Mutating a minibinder against a nitroreductase family deazaflavin-dependent oxidoreductase

Target sequence: MTLASRLLRTRWFVRAPIVLFRSGLGFLAGGRLLLLGHRGRSTGEARYVVLEVTDRPAPGSWVVVAGLGPRSQWYRNVVADPRVLVWVGRRRHVRSTARTLPPDDGARLLDEYASRYARGWAVLEPVLREWAEPLAAERGEADWRRVVPVVELTALGP

Starting binder, the first reference: LSPEARALLFLASFLRRARREDPDGAALPALAFVEEVAEDDDDDGPSSEEAARRHIRRLRRAGFDSAARFFARYFRLFFGPDFDTSDIFR

The two are predicted to dock like this:
Amino acid sequence: MTLASRLLRTRWFVRAPIVLFRSGLGFLAGGRLLLLGHRGRSTGEARYVVLEVTDRPAPGSWVVVAGLGPRSQWYRNVVADPRVLVWVGRRRHVRSTARTLPPDDGARLLDEYASRYARGWAVLEPVLREWAEPLAAERGEADWRRVVPVVELTALGP
Amino acid sequence: LSPEARALLFLASFLRRARREDPDGAALPALAFVEEVAEDDDDDGPSSEEAARRHIRRLRRAGFDSAARFFARYFRLFFGPDFDTSDIFR
């Protein structure tokens, strides 16, 4: 029970939330996390990522943030193909569309998140600032929040 | 129990504890970040523990000591008592 067992345990542990959501147990996250199904922009293969729901503007709409910035693989994939699947709460396999919000709307939602979830913001803000401040400076943006990809996921159909 | 079943049981327990013991919901954003990093990393890359240590170091170097210490405690709940970050905070 050595290296191979340890690697299996580590990799499975990281991917266990994906299995939990796909098995219909995502409600254990209380609507605070969702599973996003997206497609690889080169391969077309199905891929999955667990994201924090930072806002819920309406029933069937969820807001998520690219914590690793515009180069994030899932973000680049949903820009290339906005047709996605969402698991959240008791909802499963929900066909949805992804739309990157305009910079002013994204920045406002980050500010609202910071006001509502102070400890969550303590986690998210340093992650965002690490890449967003240099990028904002490069683009001549005074407000680094404006360069953070904030994506609205909206359920399709009735 | 298989390793897969143990991971799912741990995760279910963690989610219940995080929702109960995290008044601002910080544990759930931290889990989501770990999952986002894992999705971005090469499948053949370092373990989640190595990625978690890298994140804590980034926070510390950026001057966010409180966030770095919160993450160190949070990841210890995931990886167990052998997860050691004392070198990061020296």
């Amino acid at each position: 029970m050595t290296l191979a067992s340890r690697l299996l345990r580590t990799r499975w542990f990281v991917r266990a939330p994906i299995v939990l959501f796909r098995s219909g147990l995502g409600f254990l996250a209380g609507g605070r996390l969702l599973l996003l199904g997206h497609r690889g922009r080169s391969t077309g293969e199905a891929r999955y990522v667990v994201l924090e729901v930072t806002d819920r503007p309406a029933p069937g709409s969820w807001v998520v943030v690219a914590g690793l910035g515009p180069r994030s693989q899932w973000y680049r994939n949903v820009v290339a193909d906005p047709r996605v699947l969402v698991w959240v709460g008791r909802r499963r396999h929900v066909r949805s569309t992804a739309r990157t919000l305009p910079p002013d709307d994204g920045a406002r939602l980050l500010d609202e998140y910071a006001s509502r979830y102070a400890r969550g913001w303590a986690v998210l803000e340093p992650v965002l600032r690490e890449w967003a401040e240099p990028l904002a400076a490069e683009r001549g943006e005074a407000d680094w929040r404006r360069v953070v990809p904030v994506v609205e996921l909206t359920a399709l159909g009735p | 129990l298989s390793p897969e079943a143990r991971a799912l049981l741990f995760l279910a327990s963690f989610l219940r504890r995080a929702r109960r013991e995290d008044p601002d919901g910080a544990a759930l954003p931290a889990l989501a970040f770990v999952e986002e990093v894992a999705e971005d990393d090469d499948d053949d890359g370092p373990s989640s523990e190595e990625a978690a240590r890298r994140h804590i170091r980034r926070l510390r170097r950026a001057g966010f000591d409180s966030a770095a210490r919160f993450f160190a405690r949070y990841f210890r709940l995931f990886f167990g008592p052998d997860f050691d970050t004392s070198d990061i905070f020296r």

The structures and binding effects described here may be plausible, but all are computed, not measured.

Problem: What does mutating serine 47 to aspartate do in a binder loop?

Solution: It is predicted to be harmless, and the reference stays. Ser47 only grazes target Thr10, and Asp47 makes no lasting contact, so little appears to depend on this side chain.

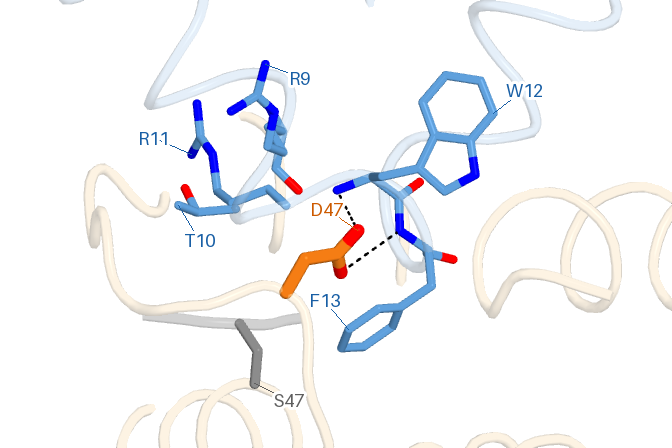
Serine 47 to aspartate near target Arg9 to Phe13, with the old binder overlaid on the new pose (old side chain gray, new orange, target residues blue). Throughout, dashed lines are the polar contacts of just the one model drawn; the discussion ignores those that don't recur across predictions.

Problem: In another binder loop, what follows from phenylalanine 64 to alanine?

Solution: Predicted binding is about the same, so the mutation is not kept. Neither side chain holds a steady contact with the target in this design.

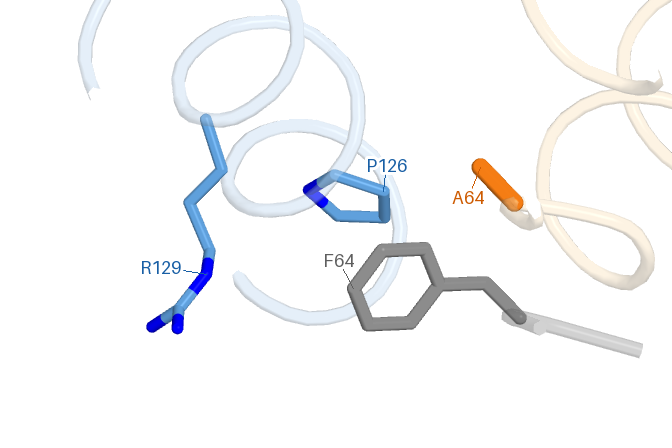
Phenylalanine 64 to alanine, with target Pro126 and Arg129.

Problem: How does phenylalanine 33 to tyrosine, in the binder's second helix, affect binding?

Solution: This variant is predicted to improve binding and becomes the reference. Phe33 lies against target Leu68 and Val127, while Tyr33 keeps only Val127. Elsewhere, binder Leu77 meets target Phe13. The added hydroxyl shows no hydrogen bond to the target, so the contacts leave the gain unexplained.

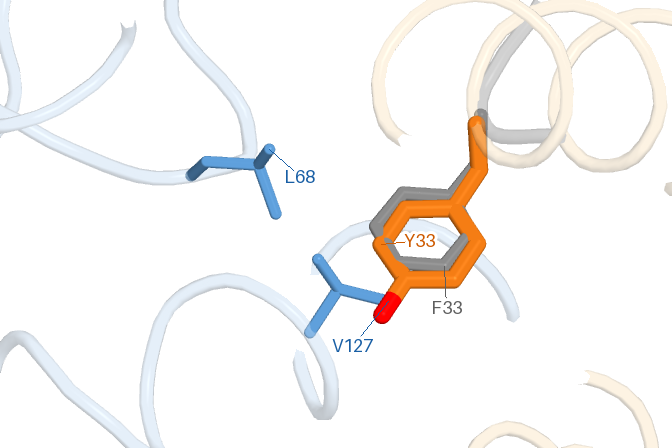
Phenylalanine 33 to tyrosine, with target Leu68 and Val127.

Problem: What happens when the binder combines proline 23 to aspartate, proline 29 to serine, serine 47 to threonine and tyrosine 74 to glutamine?

Solution: The set is predicted to be harmful and is dropped. Loop residue 23 trades a backbone hydrogen bond to target Arg32 for a backbone hydrogen bond and salt bridge to target Arg119, while binder Asp22 loses its own bridge to that arginine. Ser29, in the second helix, hydrogen bonds to target Glu52 and Tyr113. Thr47 stays clear of the target, and Gln74 touches target Phe13 as the tyrosine did. New polar bonds may not repay the cost of shedding water, but no single mutation can be blamed.

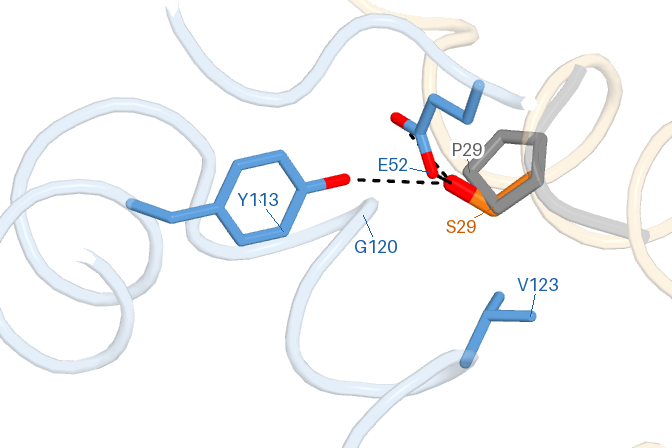
Proline 29 to serine, with target Glu52, Tyr113, Gly120 and Val123.

Problem: How does the binder fare with arginine 19 to methionine in its first helix and valine 34 to glutamate in its second?

Solution: The pair is predicted to impair binding severely and is discarded. The variant cannot be placed reliably on the target. In the reference, Arg19 hydrogen bonds to the backbone of target Leu28, which a methionine side chain cannot do, and Val34 has no steady target contact. The lost bond or a poorly accommodated charge at 34 could be responsible.

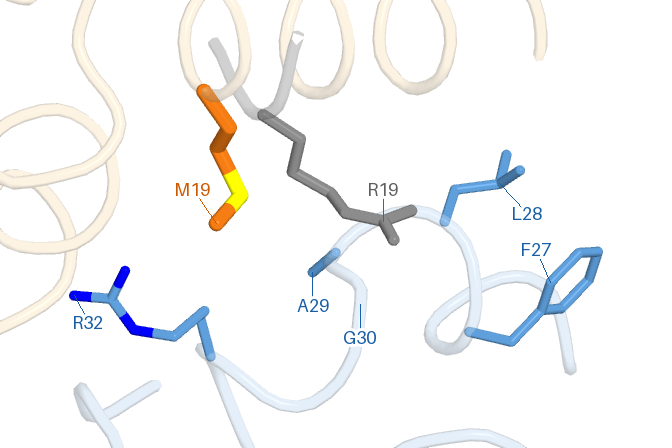
Arginine 19 to methionine, with target Phe27 to Gly30 and Arg32.

Problem: What is the effect of leucine 8 to isoleucine in the binder's first helix, together with proline 29 to alanine?

Solution: Together they are predicted to be helpful, giving a new reference. Ile8 keeps the leucine's hydrophobic contacts with target Ala16, Val19 and Leu20 but leaves Trp12. Pro29 rested on target Glu52 and Val123, whereas Ala29 only brushes Glu52 and Tyr113. Nearby, binder Asp24 gains hydrogen bonds to target Arg32 and the backbone of Ala118 and Arg119. Removing the proline may let this loop settle, though neither mutation is tested alone.

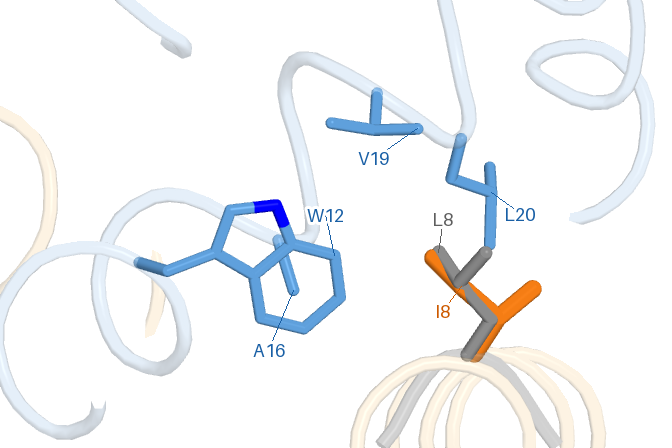
Leucine 8 to isoleucine, with target Trp12, Ala16, Val19 and Leu20.

Problem: What comes of glutamate 36 to phenylalanine in the binder's second helix, plus leucine 77 to phenylalanine in its fourth?

Solution: This variant is predicted to be very harmful, yields no trustworthy complex, and is dropped. Glu36 nestles against target Leu51 and Leu68 while hydrogen bonding to Trp74 and the Gly67 backbone. Phenylalanine is bulkier and cannot accept those bonds. Since Leu77 only skims target Phe13, position 36 is the likelier cause, though this is unproven.

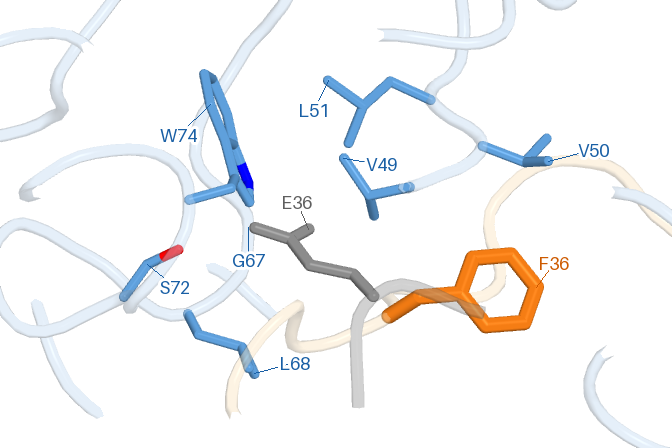
Glutamate 36 to phenylalanine, overlaid on the earlier pose, with target residues including Leu51, Gly67, Leu68 and Trp74.

Problem: Early in the binder's second helix, what does alanine 26 to leucine do?

Solution: It is predicted to impair binding, so Ala26 stays. Leucine turns the alanine's light touch on target Arg119 and Gly120 into real packing, but binder Asp24 loses its hydrogen bonds to the backbone of target Ala118 and Arg119. The extra bulk probably displaces that loop.

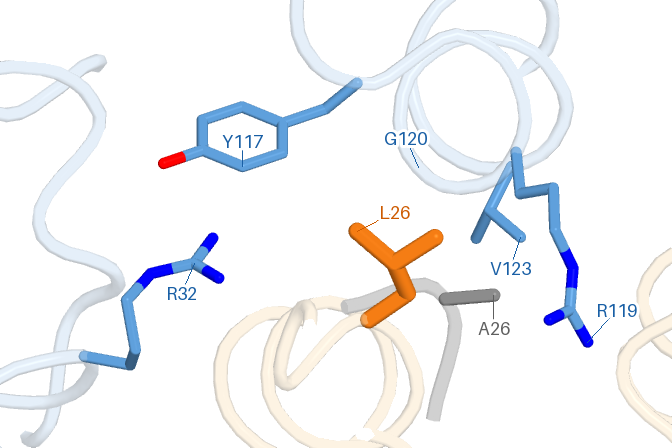
Alanine 26 to leucine, with target Arg32, Tyr117, Arg119, Gly120 and Val123.

Problem: Late in the same helix, what about glutamate 39 to tryptophan?

Solution: A large impairment of binding is predicted, and the reference stands. Glu39 forms salt bridges with target Arg15 and Arg47 and a hydrogen bond with His38. Trp39 gives these up, instead lying against target Val14 and Arg15 and bonding to the Val14 backbone. Binder Glu35 also loses its bridge to Arg15. This positively charged patch appears to need an acidic partner.

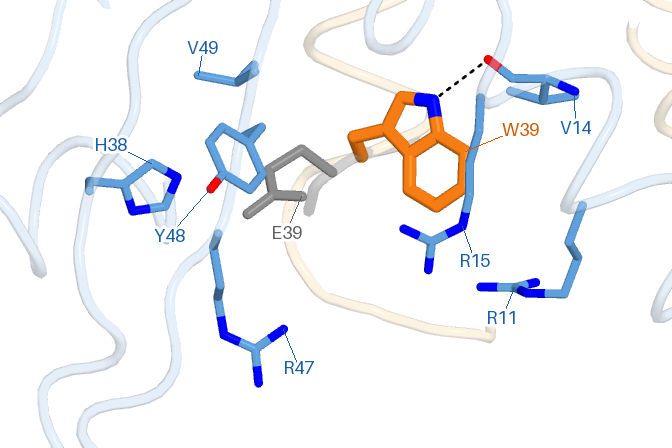
Glutamate 39 to tryptophan, with target residues including Val14, Arg15, His38 and Arg47.

Problem: What results from valine 34 to leucine, glutamate 35 to leucine, histidine 55 to leucine and phenylalanine 75 to methionine in the binder's helices?

Solution: The combination is predicted to improve binding and becomes the reference. Leu34, Leu35 and Met75 all gain contact with target Phe13. Leu35 keeps the glutamate's packing on target Pro17 and Val50 but loses its salt bridge to Arg15. Leu55, like the histidine, only skirts target Val123 and Val127. Enclosing the Phe13 ring in nonpolar side chains plausibly explains the gain, which belongs to the group as a whole.

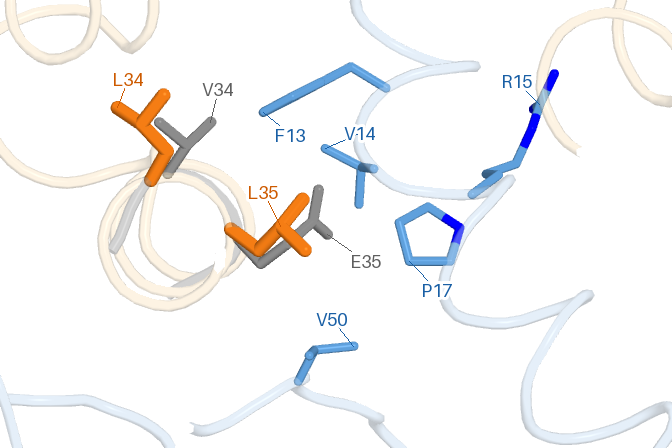
Glutamate 35 to leucine and valine 34 to leucine, with target Phe13, Val14, Arg15, Pro17 and Val50.

Problem: Does arginine 58 to alanine, in the binder's third helix, make a difference?

Solution: It is predicted to be harmless but is not adopted. Arg58 leans on target Val123 and Pro126, and alanine reaches neither. That packing may be dispensable, or offset by a new salt bridge between binder Glu49 and target Arg6.

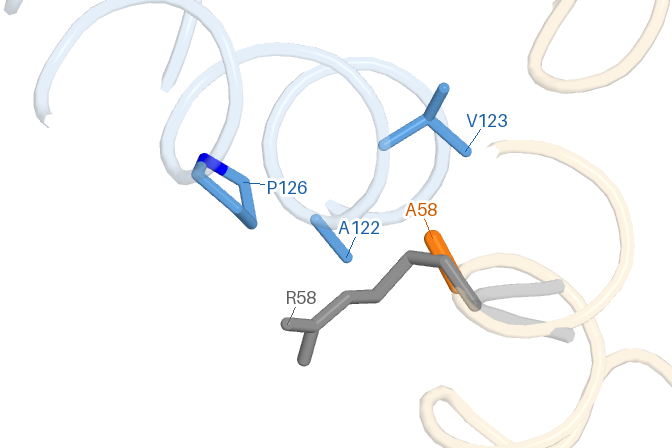
Arginine 58 to alanine, with target Ala122, Val123 and Pro126.

Problem: What does phenylalanine 64 to alanine do in the current reference?

Solution: Here it is predicted to be helpful, and it is carried forward. Phe64 now presses on target Arg119 and Val123. Ala64 only grazes Arg119, and binder Ala26 comes to rest on that arginine. Perhaps the ring crowds this region, which would explain why removing it made no difference when it lay clear of the target.

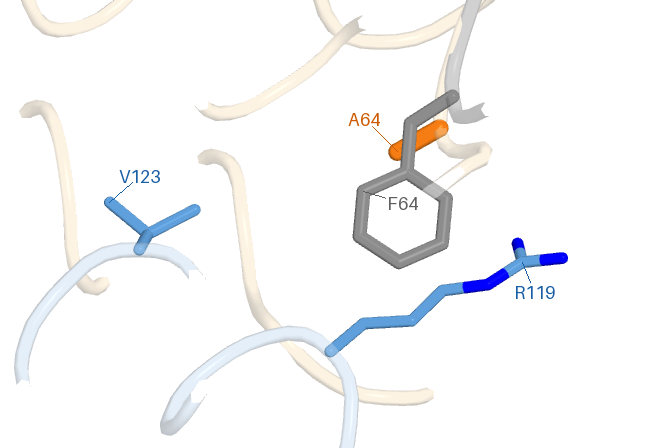
Phenylalanine 64 to alanine, with target Arg119 and Val123.

Problem: How does the binder respond to leucine 15 to phenylalanine, arginine 58 to tyrosine, leucine 59 to glutamate and glycine 80 to alanine?

Solution: The variant is predicted to be harmful and is set aside. In the first helix, Phe15 adds target Phe21 and Leu33 to the leucine's contacts with Leu20, Leu28 and Ala29. Tyr58 touches the same residues as the arginine, and position 80 remains marginal. In the third helix, Glu59 largely loses the leucine's packing on target Val123. A charge beside that nonpolar residue may be costly, but the effects cannot be separated.

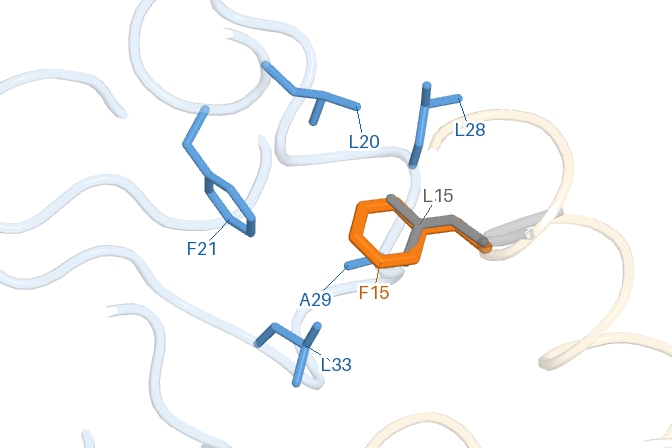
Leucine 15 to phenylalanine, with target Leu20, Phe21, Leu28, Ala29 and Leu33.

Problem: What does the binder's leucine 34 to tryptophan mutation do?

Solution: No real change in binding is predicted, so Leu34 remains. Both side chains meet target Phe13, but with tryptophan, binder Leu31 and Leu35 lose that contact. The large ring seems merely to replace its neighbors' packing.

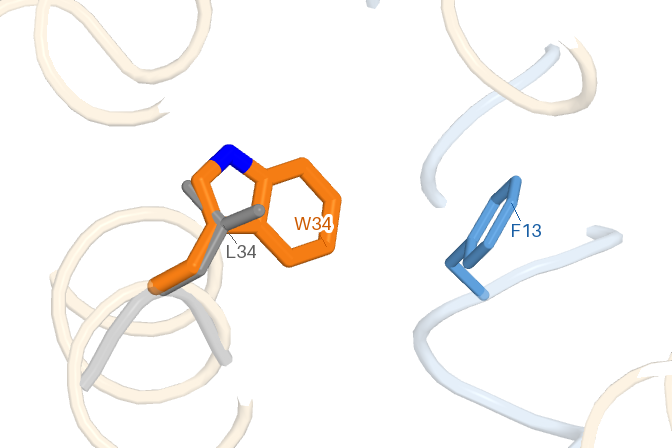
Leucine 34 to tryptophan, with target Phe13.

Problem: How does leucine 77 to alanine affect the binder?

Solution: This mutation is predicted to be harmless and is not retained. Leu77 only brushes target Arg9, and Ala77 has no steady contact, suggesting a peripheral position.

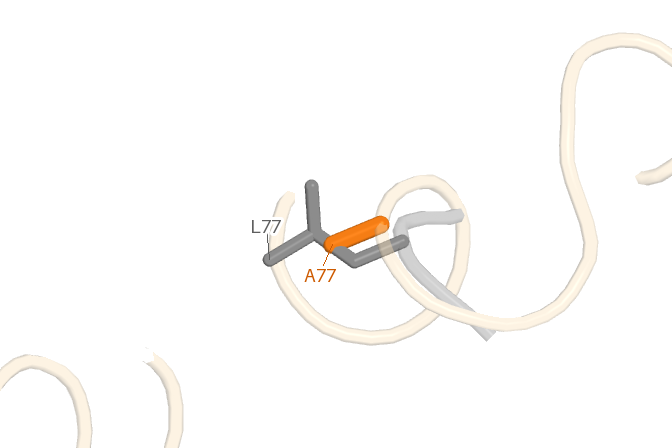
Leucine 77 to alanine, with no target residue close enough to draw.

Problem: In the binder's second helix, what follows from leucine 31 to isoleucine?

Solution: The swap is predicted to impair binding, so Leu31 stays. Leucine lies against target Phe13, whereas isoleucine loses that contact and only grazes target Leu33. Binder Ala29 also leaves target Leu124. Isoleucine branches closer to the backbone, and that shape probably fits less well.

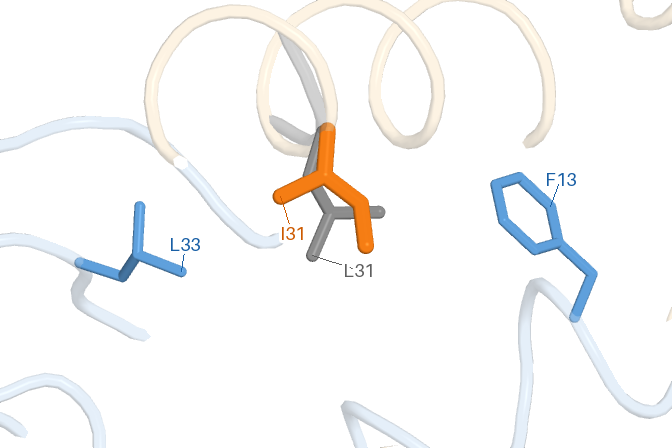
Leucine 31 to isoleucine, with target Phe13 and Leu33.

Problem: What about glutamate 4 to alanine, in the binder's first helix?

Solution: It is predicted to be neutral, and the reference is unchanged. Both residues rest on target Trp12, so this contact does not seem to need the charge.

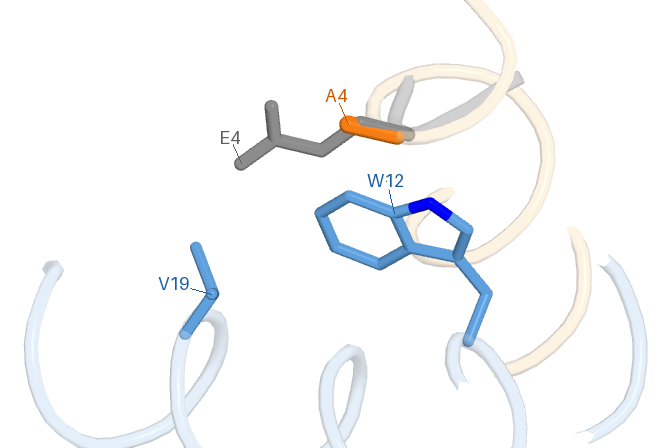
Glutamate 4 to alanine, with target Trp12 and Val19.

The best design overall is the last reference: LSPEARAILFLASFLRRARREDPDGAALAALAYLLEVAEDDDDDGPSSEEAARRLIRRLRRAGADSAARFFARYMRLFFGPDFDTSDIFR

It carries Ile8, Ala29, Tyr33, Leu34, Leu35, Leu55, Ala64 and Met75. It is predicted to bind far better than the starting binder, with a confidently modelled interface.

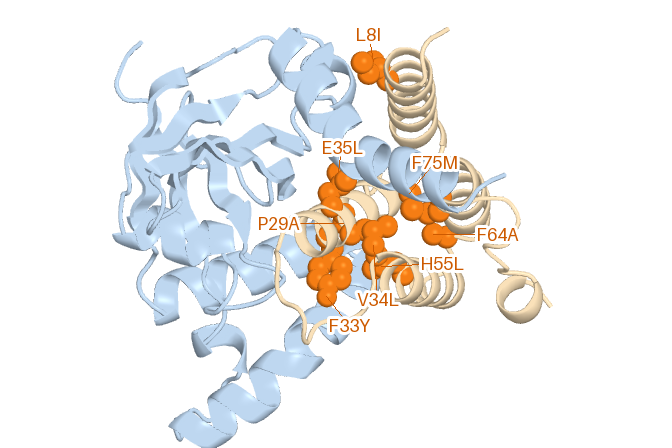
The final complex, with the target pale blue, the binder pale orange and side chains that differ from the start as orange spheres.

The predictions favor a binder whose second helix combines acidic anchors with well-fitted nonpolar side chains. Binder Glu39 pairs with target Arg47, and Glu36 hydrogen bonds to target Trp74 and the Gly67 backbone, although the need for Glu36 is not tested alone. Binder leucines 31, 34 and 35, with Met75, gather around target Phe13, and tyrosine is preferred to phenylalanine at binder position 33, beside target Val127. From the first helix, Ile8, Leu11 and Leu15 cover the target's hydrophobic surface from Ala16 to Ala29.

Near target Arg119, the predictions favor small residues at binder positions 26 and 64, apparently leaving room for binder Asp24 to bond with the target backbone. They argue against added bulk there, isoleucine at 31, and aromatic replacements for the anchoring glutamates. Binder positions 4, 47, 58 and 77 tolerate the single mutations tried.